# Side-chain swaps in a nanobody against a Bacteroidota toxin

Target, a toxin from Bacteroidota: MAKIRLSRKAIADLDGIWDYTVETWSEDQAVVYYRQIHTSILGLNRLPAFLEKKYEIIKPGLMGHKVGHHIIFYRKHRDGSIWVVRILHERMDYQRHLKATYGP

Starting nanobody, numbered sequentially along the chain: QVQLVESGGGLVQAGGSLRLSCAASGLTPRINAMGWFRQAPGKEREFVAAIILFDLTVYADSVKGRFTISRDNSKNTQYLQMNSLKPEDTAVYYCAASRSPASITAENFPYWGQGTQVTVSS

Predicted complex (target, then binder):
């Protein structure tokens, strides 16, 4: 059925994006942006190779996909499922934030 | 004003099942997440389950595999099917709603029902 899972930190990332987007633009625009993110998440398992970026230096197997001003960081499981690890703003220090996600 | 009304609580023996319902009423055009929290006496309210990001289900580890959340958008109603109930599931269960589509913390749910008691006897 659904082969896509979100980490607890990715869910928290989304909550923060909601707060920022509502404060900066509007609730209507926040919903539109979230539907873009949702559509991108649902399509991760069917992305053309040129839309996938590898972030191997941070963690082997880590992938990224840009939507709007954010990058969806994800991994593909052995059974074909997708685990969304983080959703971070494109200007953030990915290595620092993702090291914290994988840390003990 | 959003109003949330829980029903379906009660007394059940361990191993039994209950189905909770949460009906939403009032003008609620911007509710994007709904879920369940519970509070046992002397304990803090804890997350149980939610439907977030329009259609994704999230569960607390303590209920995974036993509880199933679902909804009927035509009736603005959310359901929590609770199977294999244990005495530690005894609590007041609260329905909650948020305009944020990704909320799973109580702080981010501004709308709450009055709660329905679930008591699981051994």
């Amino acid at each position: 059925m659904a082969k896509i899972r979100l980490s607890r930190k990715a869910i928290a990332d989304l909550d923060g994006i909601w707060d920022y987007t509502v404060e900066t633009w509007s609730e209507d625009q926040a919903v539109v942006y979230y539907r873009q993110i949702h559509t991108s998440i649902l399509g991760l398992n069917r992305l053309p190779a040129f839309l996938e970026k590898k972030y191997e230096i941070i963690k082997p197997g880590l992938m990224g996909h840009k939507v709007g001003h954010h990058i969806i960081f994800y991994r593909k499981h052995r059974d074909g499922s997708i685990w969304v690890v983080r959703i971070l703003h494109e200007r953030m220090d990915y290595q620092r934030h993702l090291k914290a996600t994988y840390g003990p | 004003q959003v109003q949330l009304v829980e029903s379906g609580g009660g007394l059940v023996q361990a191993g039994g099942s209950l189905r909770l319902s949460c009906a939403a009423s009032g003008l609620t055009p911007r509710i994007n997440a709904m879920g369940w929290f519970r509070q046992a006496p002397g304990k803090e309210r804890e997350f149980v389950a939610a439907i977030i990001l329009f259609d994704l289900t999230v569960y607390a580890d303590s209920v995974k595999g036993r509880f199933t959340i679902s909804r009927d958008n035509s009736k603005n109603t959310q359901y929590l099917q609770m199977n294999s109930l244990k005495p530690e599931d005894t609590a007041v269960y609260y329905c909650a709603a948020s305009r944020s589509p990704a909320s799973i913390t109580a702080e981010n749910f501004p709308y709450w029902g009055q709660g329905t008691q679930v008591t699981v006897s051994s």

All structures and outcomes here were computed rather than measured, with binding predicted from a model's score for the interface.

## CDR2 and CDR3

Trial 1 made L56I/F109Y. The binder's Leu56, in CDR2, only grazed the target's Leu6, and Phe109, in CDR3, had no lasting contact. The variant ranked better and became the baseline. Ile56 packed against Leu6, while Tyr109 stayed off the target. A closer hydrophobic fit to that strand is the likelier explanation, though neither swap was tested alone.

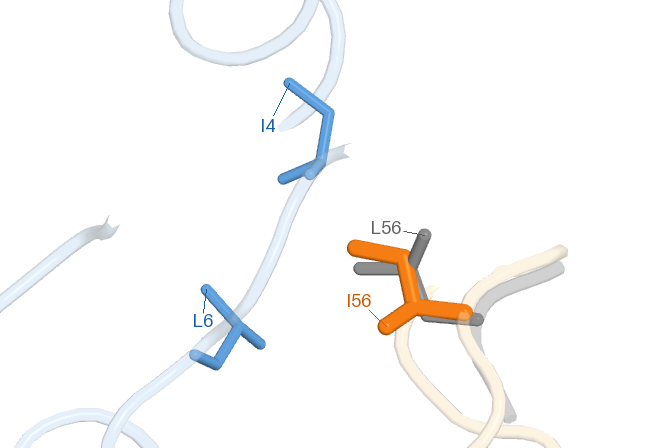
L56I is shown near the target's Ile4 and Leu6, with the old side chain gray, the new one orange and target residues blue. Only one of the repeated predictions is pictured each time, with dashes for its possible hydrogen bonds; the discussion ignores those that don't recur across predictions.

Trial 2 tried F54W/R99K/A102L. The binder's Phe54 lay against the target's Tyr34, Arg35 and His38, Arg99 formed a salt bridge with Glu27, and Ala102 touched Leu14. This design ranked far worse, and the model could not place it reliably. Two enlarged side chains may have crowded the target's helices.

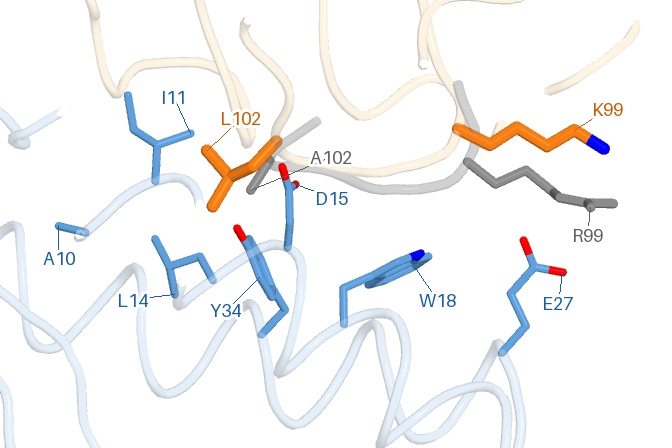
A102L and R99K appear with target residues including Leu14, Trp18 and Glu27.

## Around the target's Glu27, Tyr34 and His38

Trial 3 paired R30E/F54Y. The binder's Arg30, in CDR1, bridged to the target's Glu27, and Phe54 covered Tyr34, Arg35 and His38. The result was inferior by the score. Glu30 lost the salt bridge and only brushed the target's Val31, while Tyr54 kept Arg35 and His38 but not Tyr34. Charge repulsion near Glu27, poorer ring packing or both could have been responsible.

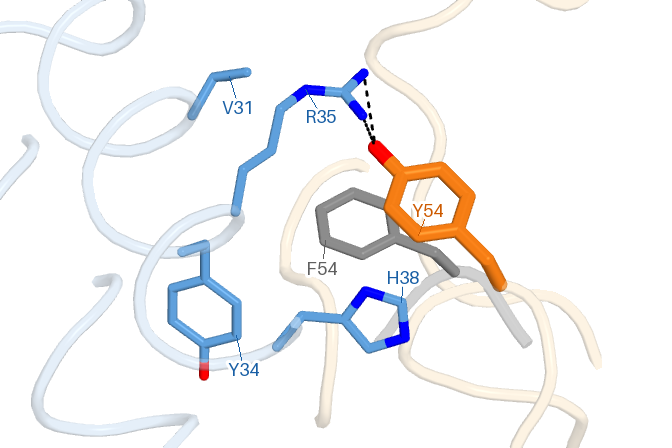
F54Y is drawn with the target's Val31, Tyr34, Arg35 and His38.

In trial 4, F54L/S100V replaced the same binder ring along with Ser100, which hydrogen-bonded to the target's Asp15 and rested on Trp18. Predicted binding was far weaker, with no dependable pose. Leucine lacks the flat aromatic face and valine lacks the hydroxyl, so either loss may have mattered.

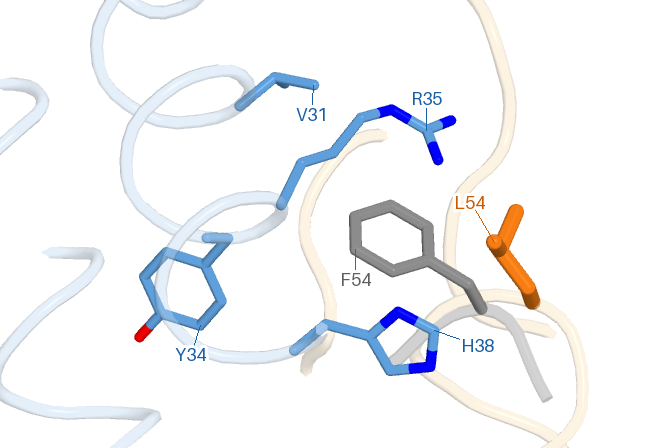
F54L is laid onto the earlier design's pose, beside the target's Val31, Tyr34, Arg35 and His38.

## The target's Asp15, Trp18 and Asp19

Trial 5 introduced A102P/N108R in CDR3. The binder's Ala102 packed on the target's Leu14, and Asn108 hydrogen-bonded to Asp15. The pair ranked better and was carried forward. Arg108 formed salt bridges with Asp15 and Asp19, whereas Pro102 only skimmed Asp15 and Tyr34. Elsewhere, the binder's Ile31 gained the target's Trp18 and Val31, Ile52 moved from Ile11 to Leu6, and Arg99 lost its bridge to Glu27. A long, positive side chain on an acidic patch plausibly drove the gain.

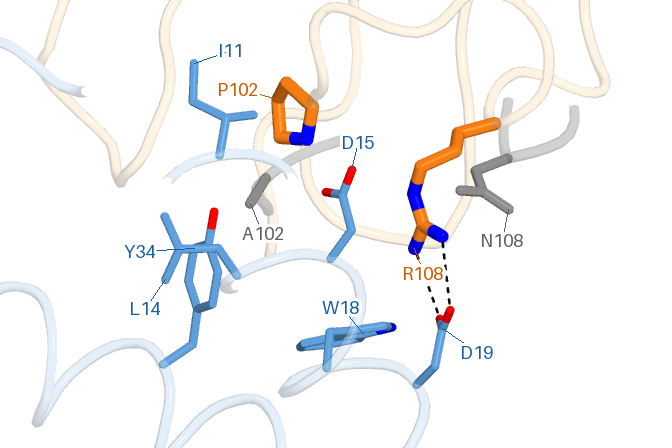
N108R and A102P are shown with target residues including Leu14, Asp15 and Asp19.

Trial 6, S100D/R108N, altered the binder's Ser100, then resting on the target's Trp18, and Arg108, which bridged Asp15 and Asp19. It ranked far worse and yielded no trustworthy complex. Removing a positive charge while adding a negative one probably made the loop repel those aspartates.

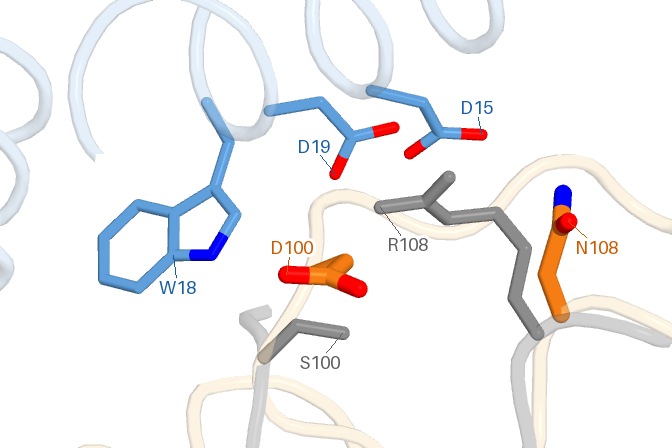
S100D and R108N are laid onto the earlier design's pose, near the target's Asp15, Trp18 and Asp19.

Trial 7 combined F54G/P101F. The binder's Phe54 still covered the target's Tyr34, Arg35 and His38, and Pro101 sat against Trp18 and Tyr34. The variant was far inferior by the score, and its pose was uncertain. Glycine removed a packing surface, while phenylalanine may have been too bulky or flexible a substitute for proline.

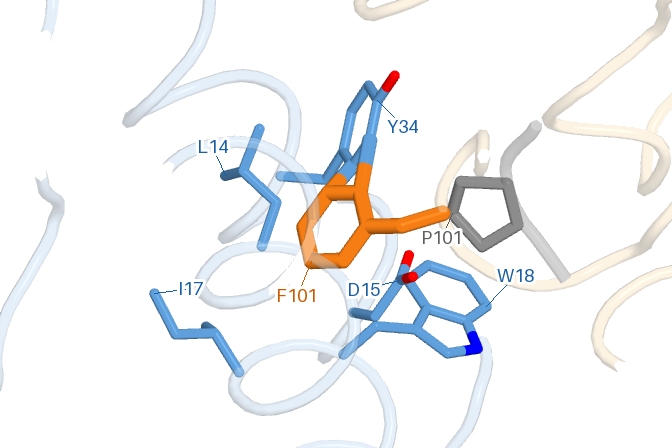
P101F appears among target residues including Leu14, Trp18 and Tyr34.

Trial 8 used I52V/P101F, shortening the binder's Ile52, which packed on the target's Leu6, and again replacing the proline beside Trp18 and Tyr34. The model predicted much weaker binding. Phe101 kept both aromatic partners, but Val52 hardly reached Leu6. The binder's Leu53 also lost Leu6, and Ile31 lost the target's Trp18 and Val31. The larger ring may have unsettled neighboring loops, although the shorter valine could share the blame.

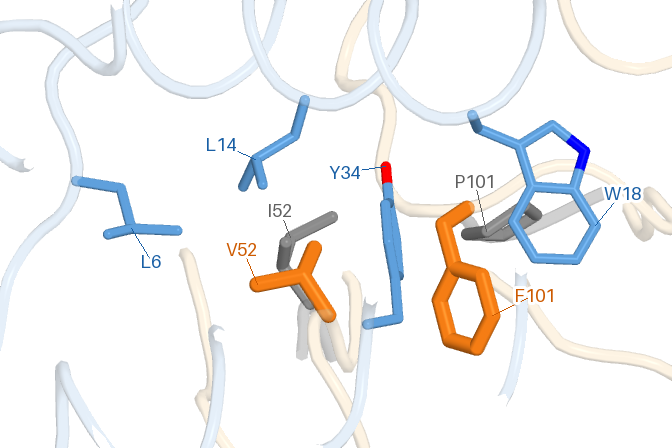
P101F and I52V are drawn with the target's Leu6, Leu14, Trp18 and Tyr34.

Trial 9 made S100R/P101M/R108K. The binder's Ser100 touched the target's Trp18, Pro101 touched Trp18 and Tyr34, and Arg108 paired with Asp15 and Asp19. This combination ranked far worse. Yet Arg100 and Lys108 both bridged the aspartates, and Met101 retained proline's partners. The swapped residues' contacts did not explain the drop. As in trial 8, the binder's Ile31 and Leu53 lost packing, perhaps because the loops shifted without Pro101.

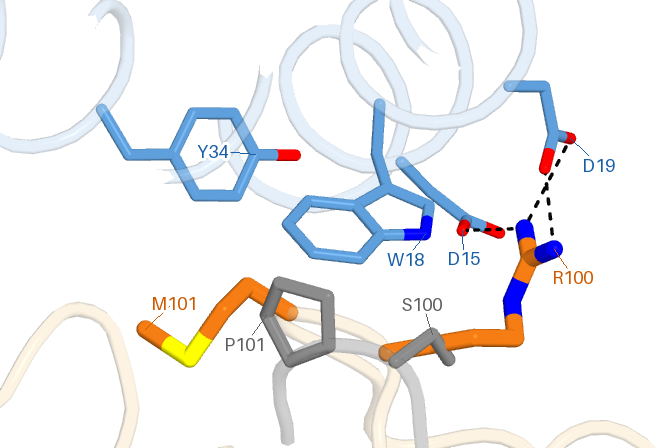
P101M and S100R are shown beside the target's Asp15, Trp18, Asp19 and Tyr34.

## The target's first strand and Ile11

Trial 10 tested I56K/R99G/I104M. The binder's Ile56 packed on the target's Ile4 and Leu6, Arg99 lightly touched Trp18 and Glu27, and Ile104 lay against Arg8 and Ile11. The design fell far below the baseline by the score, with no convincing pose. Lysine put a charge on a hydrophobic patch, and the other swaps added flexibility, any of which could have hurt.

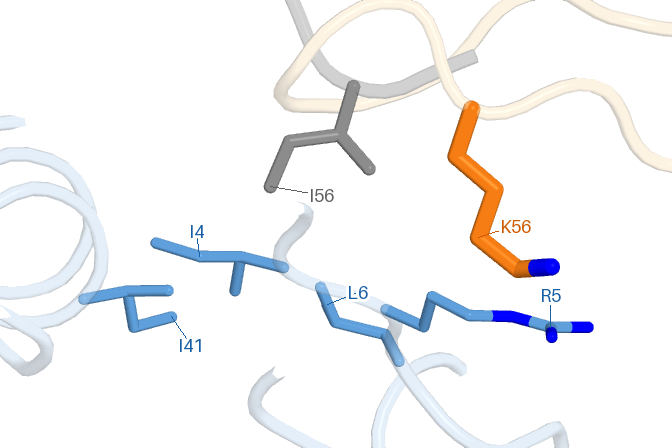
I56K appears with the target's Ile4, Arg5, Leu6 and Ile41.

## CDR1 and CDR3 around the target's Trp18

In trial 11, I31W/R108G changed the binder's Ile31, which touched the target's Trp18 and Val31, and Arg108, the partner of Asp15 and Asp19. It ranked far worse, and the model found no reliable arrangement. Glycine could not form the salt bridges, and tryptophan may have been too large for its place.

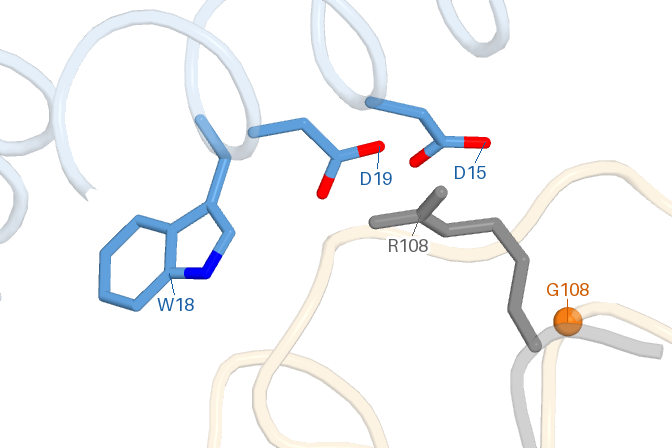
R108G is laid onto the earlier design's pose, next to the target's Asp15, Trp18 and Asp19.

Trial 12 made P101F/P102V/R108K. The binder's Pro101 met the target's Trp18 and Tyr34, Pro102 skimmed Asp15 and Tyr34, and Arg108 bridged the aspartates. The variant was predicted to bind far more weakly. Even so, Phe101 added the target's Val31, Val102 reached Leu14, and Lys108 kept the salt bridges. The binder's Ile31 and Ile52 lost packing, but the contacts hardly accounted for such a fall. Proline's rigidity at 101 may have mattered more than added surface.

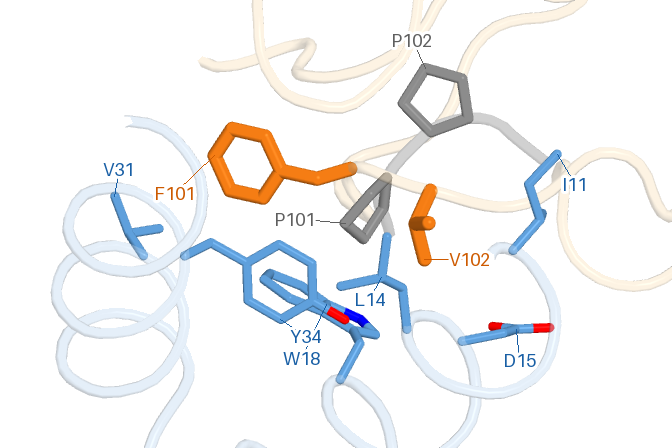
P101F and P102V are drawn with target residues including Leu14, Trp18, Val31 and Tyr34.

Trial 13 brought together S100R/P102A/A106L. The binder's Ser100 rested on the target's Trp18, Pro102 had only glancing contacts, and Ala106 had no steady partner. This design ranked better and became the baseline. Arg100 stayed on Trp18, bridged Asp15 and Asp19, and hydrogen-bonded to the Asp15 backbone. Ala102 regained Leu14, while Leu106 stayed clear of the target.

Extra positive charge at the aspartates probably helped. Unlike trial 9, this variant kept Pro101 and Arg108, so the value of Arg100 may depend on them. The binder's Ile31 lost its packing here too, which suggests that this loss alone did not explain the earlier drops.

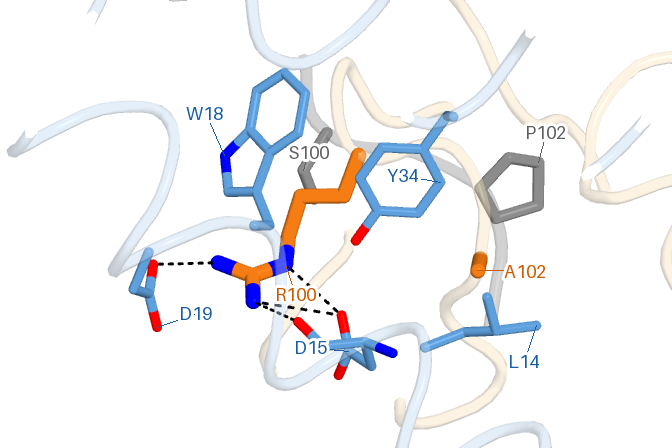
S100R and P102A are shown with the target's Leu14, Asp15, Trp18, Asp19 and Tyr34.

## CDR2 against the target's His38 helix

Trial 14 tried L53F/F54G. The binder's Leu53 packed on the target's Tyr34 and His38, while Phe54 spanned Val31, Tyr34, Arg35 and His38. The outcome was far inferior by the score. Phe53 kept leucine's partners and added Leu14, but Gly54 made no lasting contact. The binder's Arg30 and Arg108 also lost their bridges to Glu27 and Asp15, respectively, though Arg108 gained Asp19. A ring at 53 apparently could not replace the one at 54.

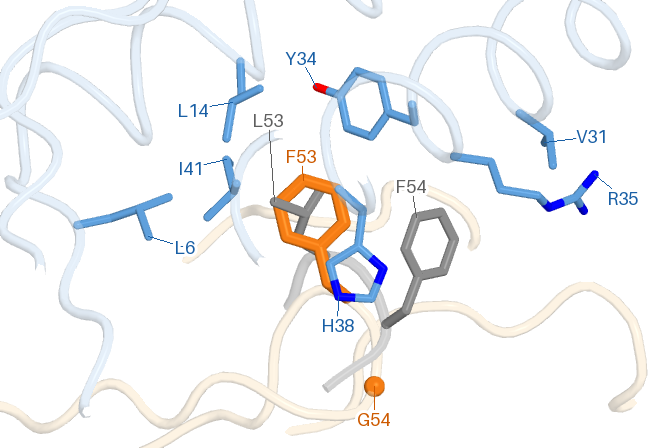
L53F and F54G appear among target residues including Leu14, Tyr34, Arg35 and His38.

Trial 15 made L53I/D55R/Y59H. The binder's Leu53 touched the target's Tyr34 and His38, Asp55 hydrogen-bonded to His38, and Tyr59 had a backbone hydrogen bond with Arg8. The design ranked far worse. Ile53 added Leu14 and a backbone hydrogen bond with His38, but Arg55 had no stable partner and His59 scarcely met Arg8. The binder's Phe54 also came off the target's Val31, Tyr34 and Arg35, suggesting that CDR2 had been pushed out of position.

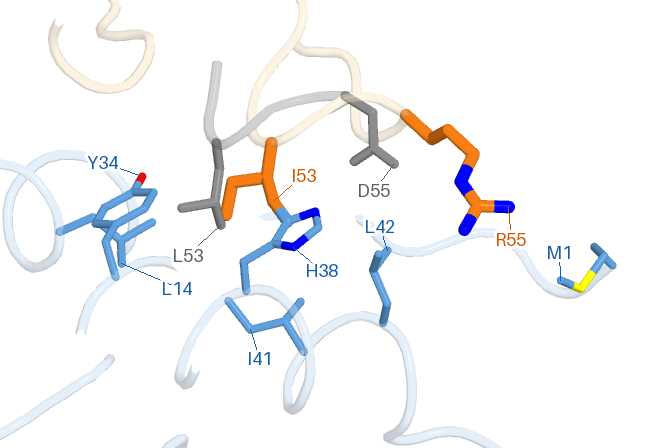
L53I and D55R are drawn with target residues including Leu14, Tyr34 and His38.

Trial 16, F54W/I104E, enlarged the binder ring on the target's Val31, Tyr34, Arg35 and His38, and replaced Ile104, which packed on Arg8 and Ile11. Much weaker binding was predicted, with no credible pose. Tryptophan may not have fitted, and glutamate, despite the nearby arginine, was probably a poor partner for Ile11.

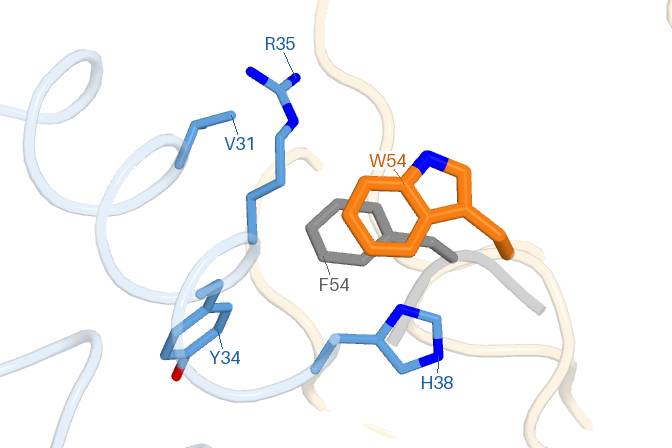
F54W is shown against the target's Val31, Tyr34, Arg35 and His38.

## The whole interface

The best design came from trial 13 and carried L56I/S100R/A106L/N108R/F109Y. It ranked far better than the starting nanobody, and its predicted interface was confident.

Final sequence: QVQLVESGGGLVQAGGSLRLSCAASGLTPRINAMGWFRQAPGKEREFVAAIILFDITVYADSVKGRFTISRDNSKNTQYLQMNSLKPEDTAVYYCAASRRPASITLERYPYWGQGTQVTVSS

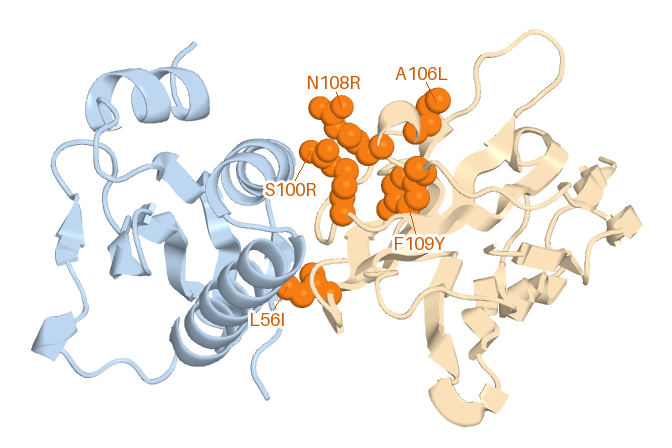
The final complex is shown with the target pale blue, the binder pale orange and side chains that differ from the start as orange spheres.

The predictions favor positive charge facing the target's Asp15 and Asp19, supplied by the binder's Arg100 and Arg108. The binder's Arg30 and Arg99 similarly suit the acidic patch at Glu27 and Asp28.

They also favor the binder's Phe54 across the target's Val31, Tyr34, Arg35 and His38, flanked by Leu53 and the hydrogen-bonding Asp55. Compact, rigid Pro101 suits the target's Trp18 and Tyr34, and small Ala102 suits Leu14. Branched hydrophobic side chains fit the rest, with the binder's Ile56 on the target's Leu6, and Ile52, Val58 and Ile104 on Ile11.

The predictions argue against acidic residues near the target's acidic patches, charges on its hydrophobic surfaces, and replacing the binder's Phe54, Pro101 or Arg108, since every variant that did so ranked worse. Because swaps always came in groups, each of these preferences remains an inference.